# Side-chain changes in a nanobody designed against a DUF7455 protein

The target is a DUF7455 domain-containing protein from Actinomycetes.

Target sequence: MNVSSVLNQSASQAVEPLNVADRCDLCGARAYMRAVLMNGPLLFCAHHGKANLEALRAQALRIDDFTDELD

Starting nanobody, numbered sequentially rather than by an antibody scheme: QVQLQESGGGLVQPGGSLRLSCAASGFTFRPIAMYWVRQAPGEGREWVSVIRIRRDRTYYADSVKGRFTIARDNVKNTLYLLMDSLKSDDTAVYYCAAFVFNRETDLLSFHWGQGTQVTVSS

A model of the two together, with the target as the first chain:
């Protein structure tokens, strides 16, 4: 058994949260999604992130989706 | 309506240099990222270099680091790949590509050019 698999929270702790200072690259609103590309992250508000999820998944190594933090 | 047109390919001897250009049009505003990708005969596509417009970050494949330079002219909407110290392994069709935001639809899309042939042979 791997140490990281014993601690379910270890996978979530490897992903840095987004905060109010993190802004959507398309419109400047607060970012709630991060698409990690080979050349670094792009940040998106919930609207633009959800609207473009398919296109982002086609190019991203990983998508960090924090949109569930919205009511 | 996004259009990408590559030019500057050709035949060059090992150790030589070339500059590839990619003219871009049809954007509602500046692209998010632009790419050079190559495909050698009988092989899959290989990402060569990427420039991210907003943060001005560049990436290079290990096989081209120190020899190739990606650059962009925002005024002319043109992407360049400056290739030095060319080797036979660099022989391929080189494609320009762009990740673009369409402000009218709020959608991103990825676009490819037609490619330009680079042949490195003695």
């Amino acid at each position: 058994m791997n140490v990281s698999s014993v601690l379910n929270q270890s996978a979530s702790q490897a992903v840095e949260p987004l905060n109010v200072a993190d802004r959507c690259d398309l419109c400047g609103a607060r970012a709630y999604m991060r698409a990690v590309l080979m050349n670094g992250p792009l940040l998106f508000c919930a609207h633009h992130g959800k609207a473009n999820l398919e296109a982002l998944r086609a190019q991203a190594l990983r998508i960090d989706d924090f949109t569930d933090e919205l009511d | 309506q996004v259009q990408l047109q590559e030019s500057g390919g050709g035949l060059v001897q090992p150790g030589g240099s070339l500059r590839l250009s990619c003219a871009a049009s049809g954007f509602t505003f500046r692209p998010i990222a632009m790419y050079w990708v190559r495909q050698a005969p009988g092989e899959g596509r290989e990402w060569v270099s990427v420039i991210r417009i907003r943060r001005d970050r560049t990436y290079y494949a290990d096989s081209v680091k120190g020899r190739f330079t990606i650059a962009r002219d925002n005024v002319k909407n043109t992407l360049y790949l400056l290739m030095d110290s060319l080797k036979s392994d660099d022989t391929a069709v080189y494609y320009c590509a762009a990740f673009v935001f369409n402000r009218e639809t709020d959608l991103l899309s990825f676009h490819w050019g037609q490619g330009t042939q680079v042949t490195v042979s003695s």

All structures and changes in binding described here are computed predictions, not laboratory measurements.

## CDR2 and CDR3 along the target's loops and helices

Carrying the change of tyrosine 59 to phenylalanine, the binder is predicted to bind like the starting design, which remains the best design so far. Either ring at this CDR2 position rests against Asn39 in a target loop, suggesting that the tyrosine hydroxyl adds little. The binder's Arg54 loses contact with the target's Asp25 at no evident cost.

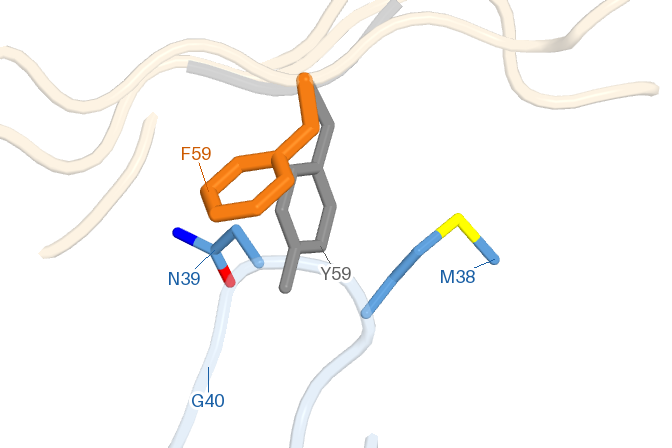
Tyrosine 59 (gray) to phenylalanine (orange), with the target's Met38, Asn39 and Gly40 in blue. The close-ups each come from a single predicted structure, whose polar contacts are dashed; a bond that most other predictions lack is treated as absent in the text.

The candidate that changes arginine 55 to lysine seems, in the prediction, to bind about as strongly as the starting design, and it is set aside. Neither side chain at this CDR2 position holds a lasting contact with the target. The binder's Val50 leaves the target's Asn39, and the binder's Asp106 loses a backbone hydrogen bond to the target's Asn52, but both losses appear tolerable.

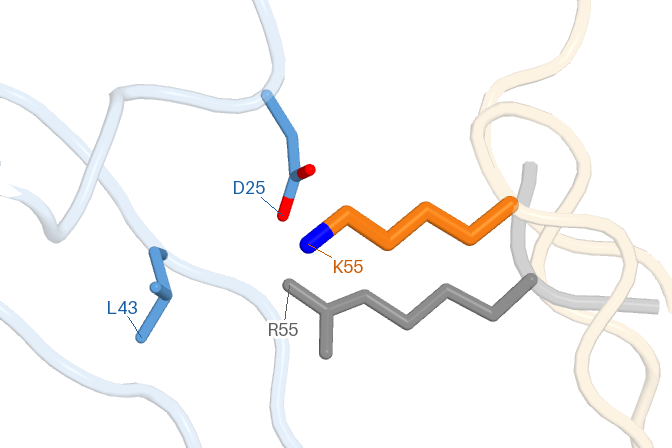
Arginine 55 to lysine, with the target's Asp25 and Leu43.

Changing aspartate 106 to tyrosine is expected to leave binding as it is, so the aspartate stays. This CDR3 side chain forms hydrogen bonds to His47 and His48 in a target helix. Tyrosine instead lies against the target's Leu26 and His48 and keeps the backbone hydrogen bond to its Asn52, while the binder's Phe101 loses contact with His48. The new packing may roughly repay what is lost.

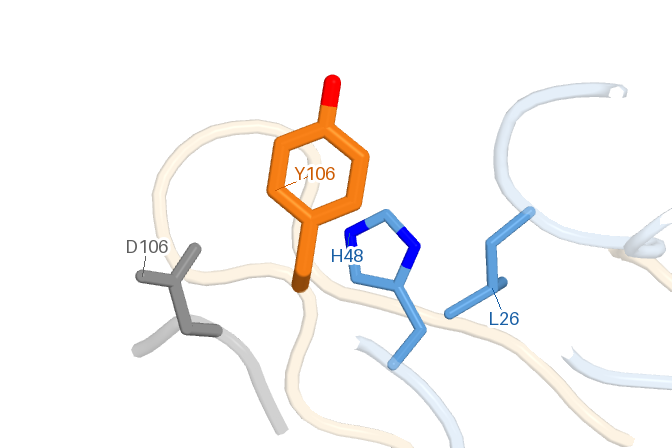
Aspartate 106 to tyrosine, with the target's Leu26 and His48 and the earlier binder superimposed on the new pose.

For arginine 57 to serine, the predicted result is improved binding, and this candidate becomes the best design so far. Neither residue engages the target consistently, but their CDR2 neighbours rearrange. The salt bridge to the target's Asp25 passes from the binder's Arg52 to its Arg55, and the binder's Arg54 gains both packing against the target's Cys27 and a hydrogen bond to that residue's backbone. Removing a long, charged side chain from an arginine-rich loop may let the others settle more favorably.

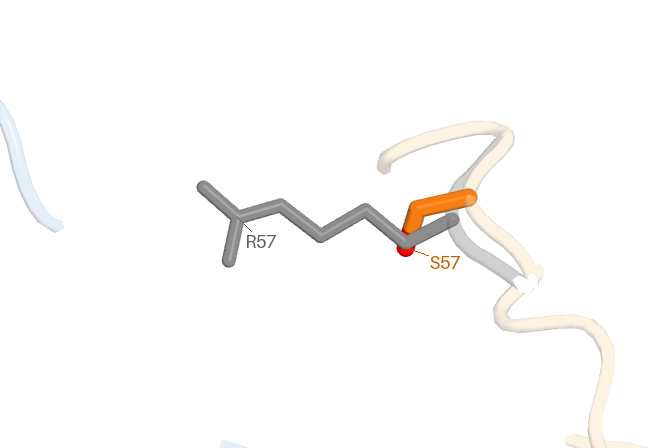
Arginine 57 to serine, with the earlier binder superimposed on the new pose and no target residue near enough to draw.

The candidate that changes arginine 54 to tyrosine is modelled as a compromised binder and is dropped. Arginine lies along the target's Asp25, Cys27 and Gly28 and bonds to the Cys27 backbone. Tyrosine still meets Asp25 and Gly28 but loses Cys27, while the binder's Phe99 gains contact with the target's Leu37. One reading is that a rigid, bulky ring adapts poorly to the backbone of this loop.

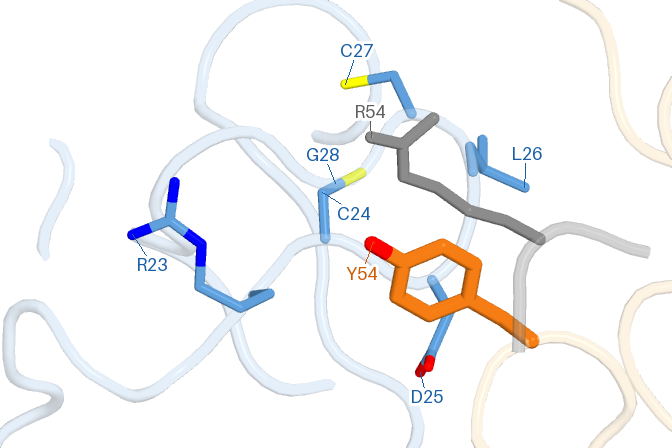
Arginine 54 to tyrosine, with the target's Arg23 through Gly28.

Once phenylalanine 110 is changed to leucine, the binder is predicted to grip the target far more loosely than the best design so far does, and phenylalanine is retained. This CDR3 ring rests on Gln59 in a target helix, and a flat aromatic face may suit the glutamine better than a branched chain does. The leucine candidate cannot be placed reliably on the target, so its contacts are unknown.

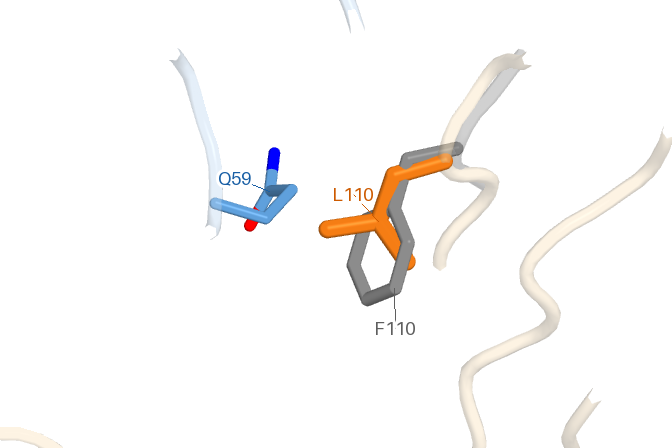
Phenylalanine 110 to leucine, with the target's Gln59 and the candidate superimposed on the earlier design's pose.

## CDR1 and CDR2 near the target's Asp25, Asn39 and Leu42

With alanine 33 changed to glutamate, the binder is computed to bind better than the best design so far, and the change is carried forward alongside Ser57. In CDR1, alanine sits against the target's Leu42, whereas glutamate only grazes its Leu37 and Asn39. The binder's Arg30 and Arg52 gain hydrogen bonds to the target backbone at Asp25 and Gly40, respectively, and the binder's Ile32 moves from the target's Phe44 to Leu42. Meanwhile, the binder's Tyr35 and Arg54 stop packing against the target's Leu37 and Asp25, respectively. Since glutamate itself touches so little, the benefit probably comes from this resettling of its neighbours.

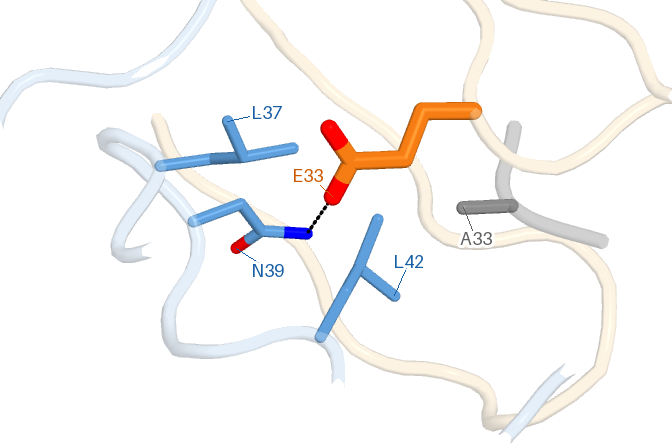
Alanine 33 to glutamate, with the target's Leu37, Asn39 and Leu42.

The candidate that changes glutamate 33 to leucine appears, as modelled, to bind less strongly than the best design so far, so glutamate stays. Leucine restores contact with the target's Leu42, and the binder's Arg30 and Arg54 gain packing against the target's Leu26 and Asp25, respectively. However, the binder's Ser57 loses the hydrogen bonds that it now makes with the target's Asn39. The extra packing apparently does not compensate for disturbing these polar contacts.

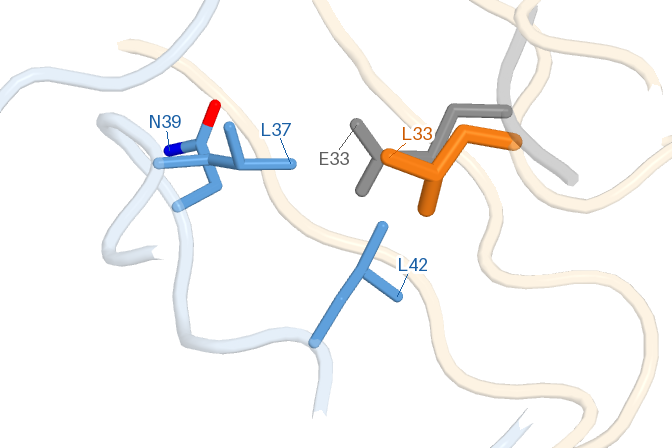
Glutamate 33 to leucine, with the target's Leu37, Asn39 and Leu42.

Changing arginine 54 to serine is expected to make little difference to binding, and the change is not kept. In the best design so far, this arginine makes only a hydrogen bond to the backbone of the target's Asp25, and serine makes no persistent contact. That bond therefore looks dispensable. The earlier penalty for tyrosine may owe more to the ring than to the missing arginine, although the two changes are made in different backgrounds.

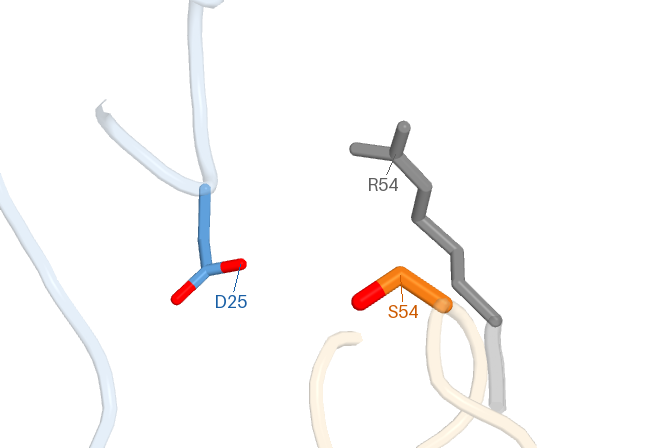
Arginine 54 to serine, with the target's Asp25.

For isoleucine 32 to tyrosine, the prediction comes down to much poorer binding, and isoleucine is retained. This CDR1 side chain makes a hydrophobic contact with Leu42 on a target strand. A longer ring with a polar tip may not fit there, but the candidate yields no dependable complex in which to check that idea.

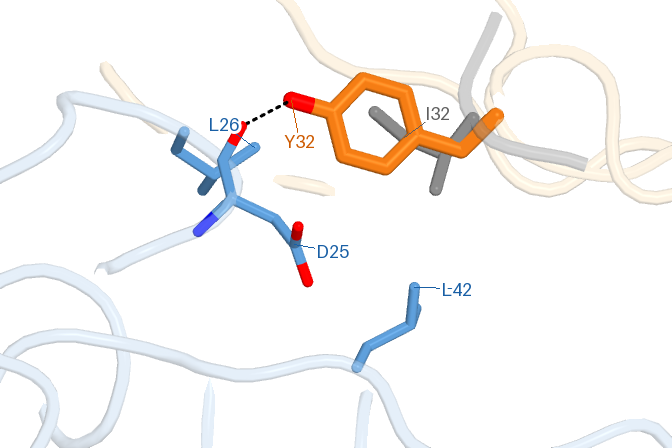
Isoleucine 32 to tyrosine, with the target's Asp25, Leu26 and Leu42.

The candidate that changes aspartate 56 to glycine behaves computationally as an improved binder and becomes the best design so far, adding Gly56 to Glu33 and Ser57. Neither residue at this CDR2 position holds on to the target, so the contacts do not explain the gain. Glycine might ease a turn in the loop, or the loss of a negative charge might help.

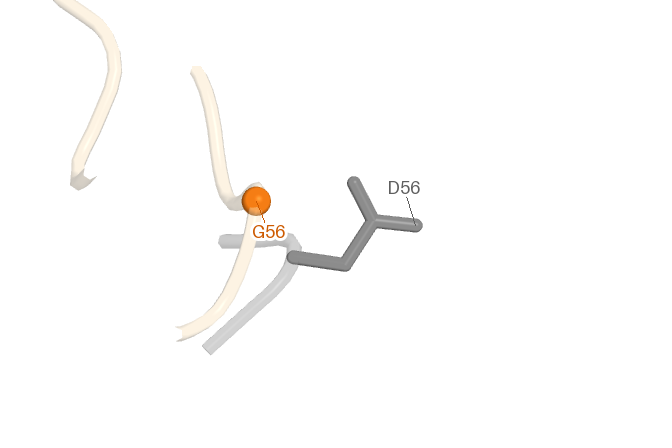
Aspartate 56 to glycine, with no target residue near enough to draw.

Once serine 57 is changed to threonine, the binder is predicted to grip about as tightly as the best design so far does, and serine stays. Both residues make a backbone hydrogen bond with the target's Asn39, an interaction that need not depend on an extra methyl group. The binder's Phe99 loses contact with the target's Leu37 without a clear penalty.

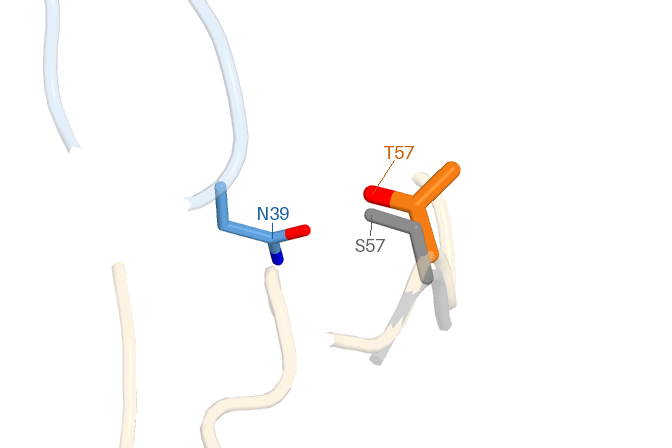
Serine 57 to threonine, with the target's Asn39.

## The nonpolar side chains of the CDRs

Carrying leucine 108 to glutamine, the binder is predicted to bind far worse than the best design so far, and the change is discarded. This CDR3 leucine nestles among the target's Leu26, Phe44, Asn52 and Leu56 and makes a backbone hydrogen bond with Asn52. No trustworthy placement emerges for the glutamine candidate. A plausible cause is the cost of burying a polar amide in such a hydrophobic patch.

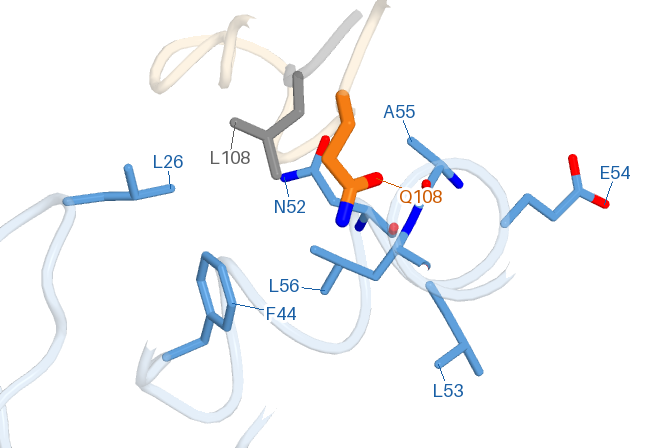
Leucine 108 to glutamine, with the target's Leu26, Phe44 and Asn52 through Leu56 and the candidate superimposed on the earlier design's pose.

The candidate that changes phenylalanine 99 to isoleucine seems, by computation, to bind less strongly than the best design so far, and it is dropped. The CDR3 ring spans the target's Leu37, Leu56 and Gln59, whereas isoleucine only brushes its Leu37, Asn39 and Leu42, and the binder shifts position. The binder's Glu33 and Tyr35 now reach the target's Asn39, and its Ile32 meets the target's Leu26. In exchange, the binder's Val50 leaves Asn39, and its Arg30 and Arg52 lose hydrogen bonds to the target backbone at Asp25 and Asn39. The ring's reach from loop to helix probably helps set the binder's orientation.

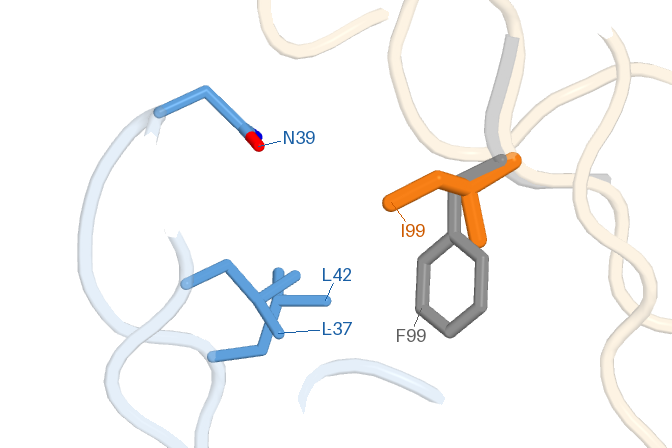
Phenylalanine 99 to isoleucine, with the target's Leu37, Asn39 and Leu42 and the earlier binder superimposed on the new pose.

Changing isoleucine 32 to valine is expected to weaken binding, so isoleucine stays. Valine still touches the target's Leu42, and the binder's Arg30 gains contact with the target's Leu26, but the binder's Ser57 loses its backbone hydrogen bond with the target's Asn39. Taken with the tyrosine candidate, this suggests a site sensitive to size and shape, where both a smaller and a larger residue fit less well.

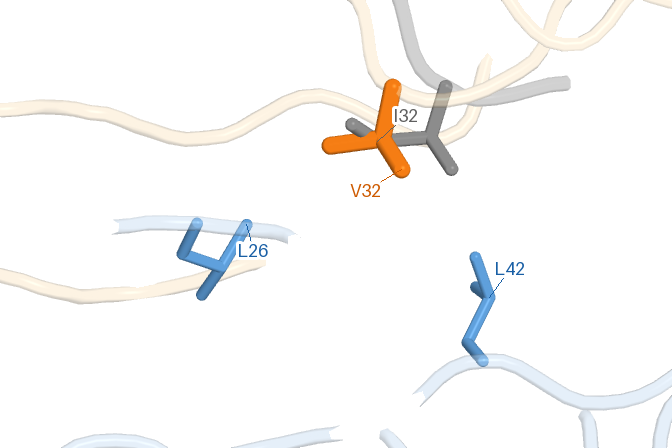
Isoleucine 32 to valine, with the target's Leu26 and Leu42.

For leucine 108 to threonine, the computed outcome is much poorer binding, and leucine is retained. Threonine keeps the packing and backbone bond with the target's Asn52 and adds another hydrogen bond to it, but no longer reaches the target's Leu26, Phe44 or Leu56. The binder's Arg52 also loses its bond to the target's Asn39 backbone, and its Phe99 leaves the target's Leu37. As with glutamine, a polar group seems a poor substitute for hydrophobic bulk here.

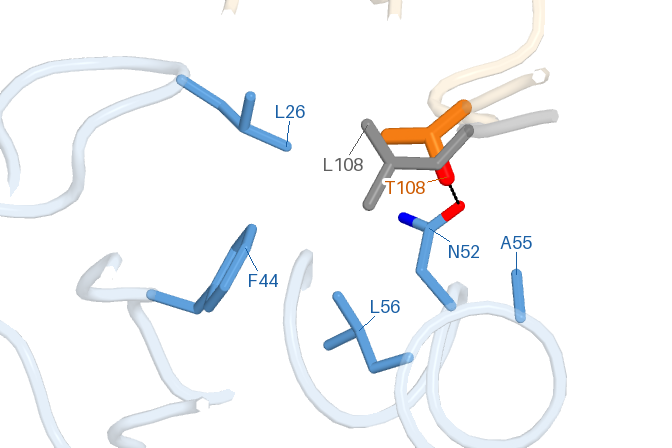
Leucine 108 to threonine, with the target's Leu26, Phe44, Asn52, Ala55 and Leu56.

The candidate that changes valine 50 to tyrosine is modelled as a severely compromised binder and is not kept. In CDR2, valine simply rests against the target's Asn39. Tyrosine touches both Met38 and Asn39 of the target and bonds to the Met38 backbone, while the binder's Glu33 gains a hydrogen bond to Asn39. These gains do not explain the large loss, though accommodating the ring may strain its surroundings.

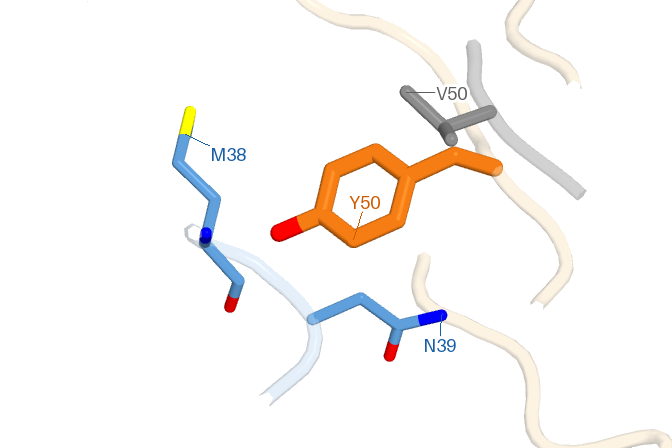
Valine 50 to tyrosine, with the target's Met38 and Asn39.

## The interface as a whole

The best design overall combines alanine 33 to glutamate, aspartate 56 to glycine and arginine 57 to serine. It is predicted to bind far better than the starting design, and its interface is modelled with moderate confidence.

Final sequence: QVQLQESGGGLVQPGGSLRLSCAASGFTFRPIEMYWVRQAPGEGREWVSVIRIRRGSTYYADSVKGRFTIARDNVKNTLYLLMDSLKSDDTAVYYCAAFVFNRETDLLSFHWGQGTQVTVSS

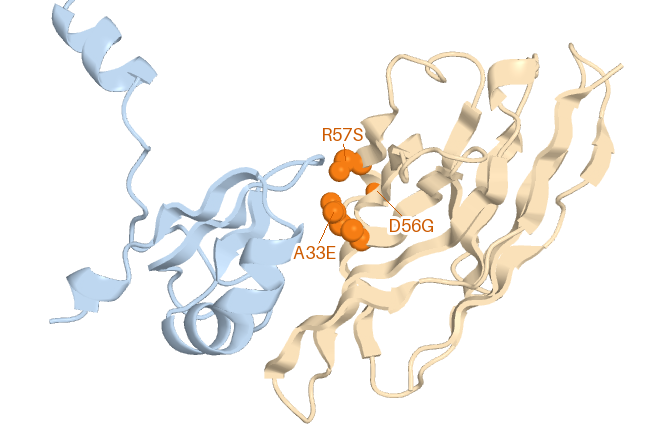
The final complex, with the target in pale blue, the binder in pale orange and the side chains that differ from the start as orange spheres.

The predictions favor a binder anchored by hydrophobic CDR3 residues: leucine at 108 against the target's Leu26, Phe44 and Leu56, phenylalanine at 99 across its Leu37, Leu56 and Gln59, and phenylalanine at 110 on its Gln59. They also favor the binder's Ile32 against the target's Leu42, and its compact Val50 beside the target's Asn39. The binder's Arg30, Trp47, Arg52 and Phe101 make further contacts, but no candidate tests them directly.

Around these anchors, the predictions prefer glutamate at binder position 33, glycine at 56 and a small hydroxyl-bearing residue at 57, apparently in large part through indirect effects. Binder positions 55, 59 and 106 tolerate the one alternative tried at each, and 54 tolerates serine. The predictions argue against polar residues at 108, aliphatic replacements for the rings at 99 and 110, tyrosine at 32, 50 or 54, valine at 32 and leucine at 33, even where such a change adds contacts.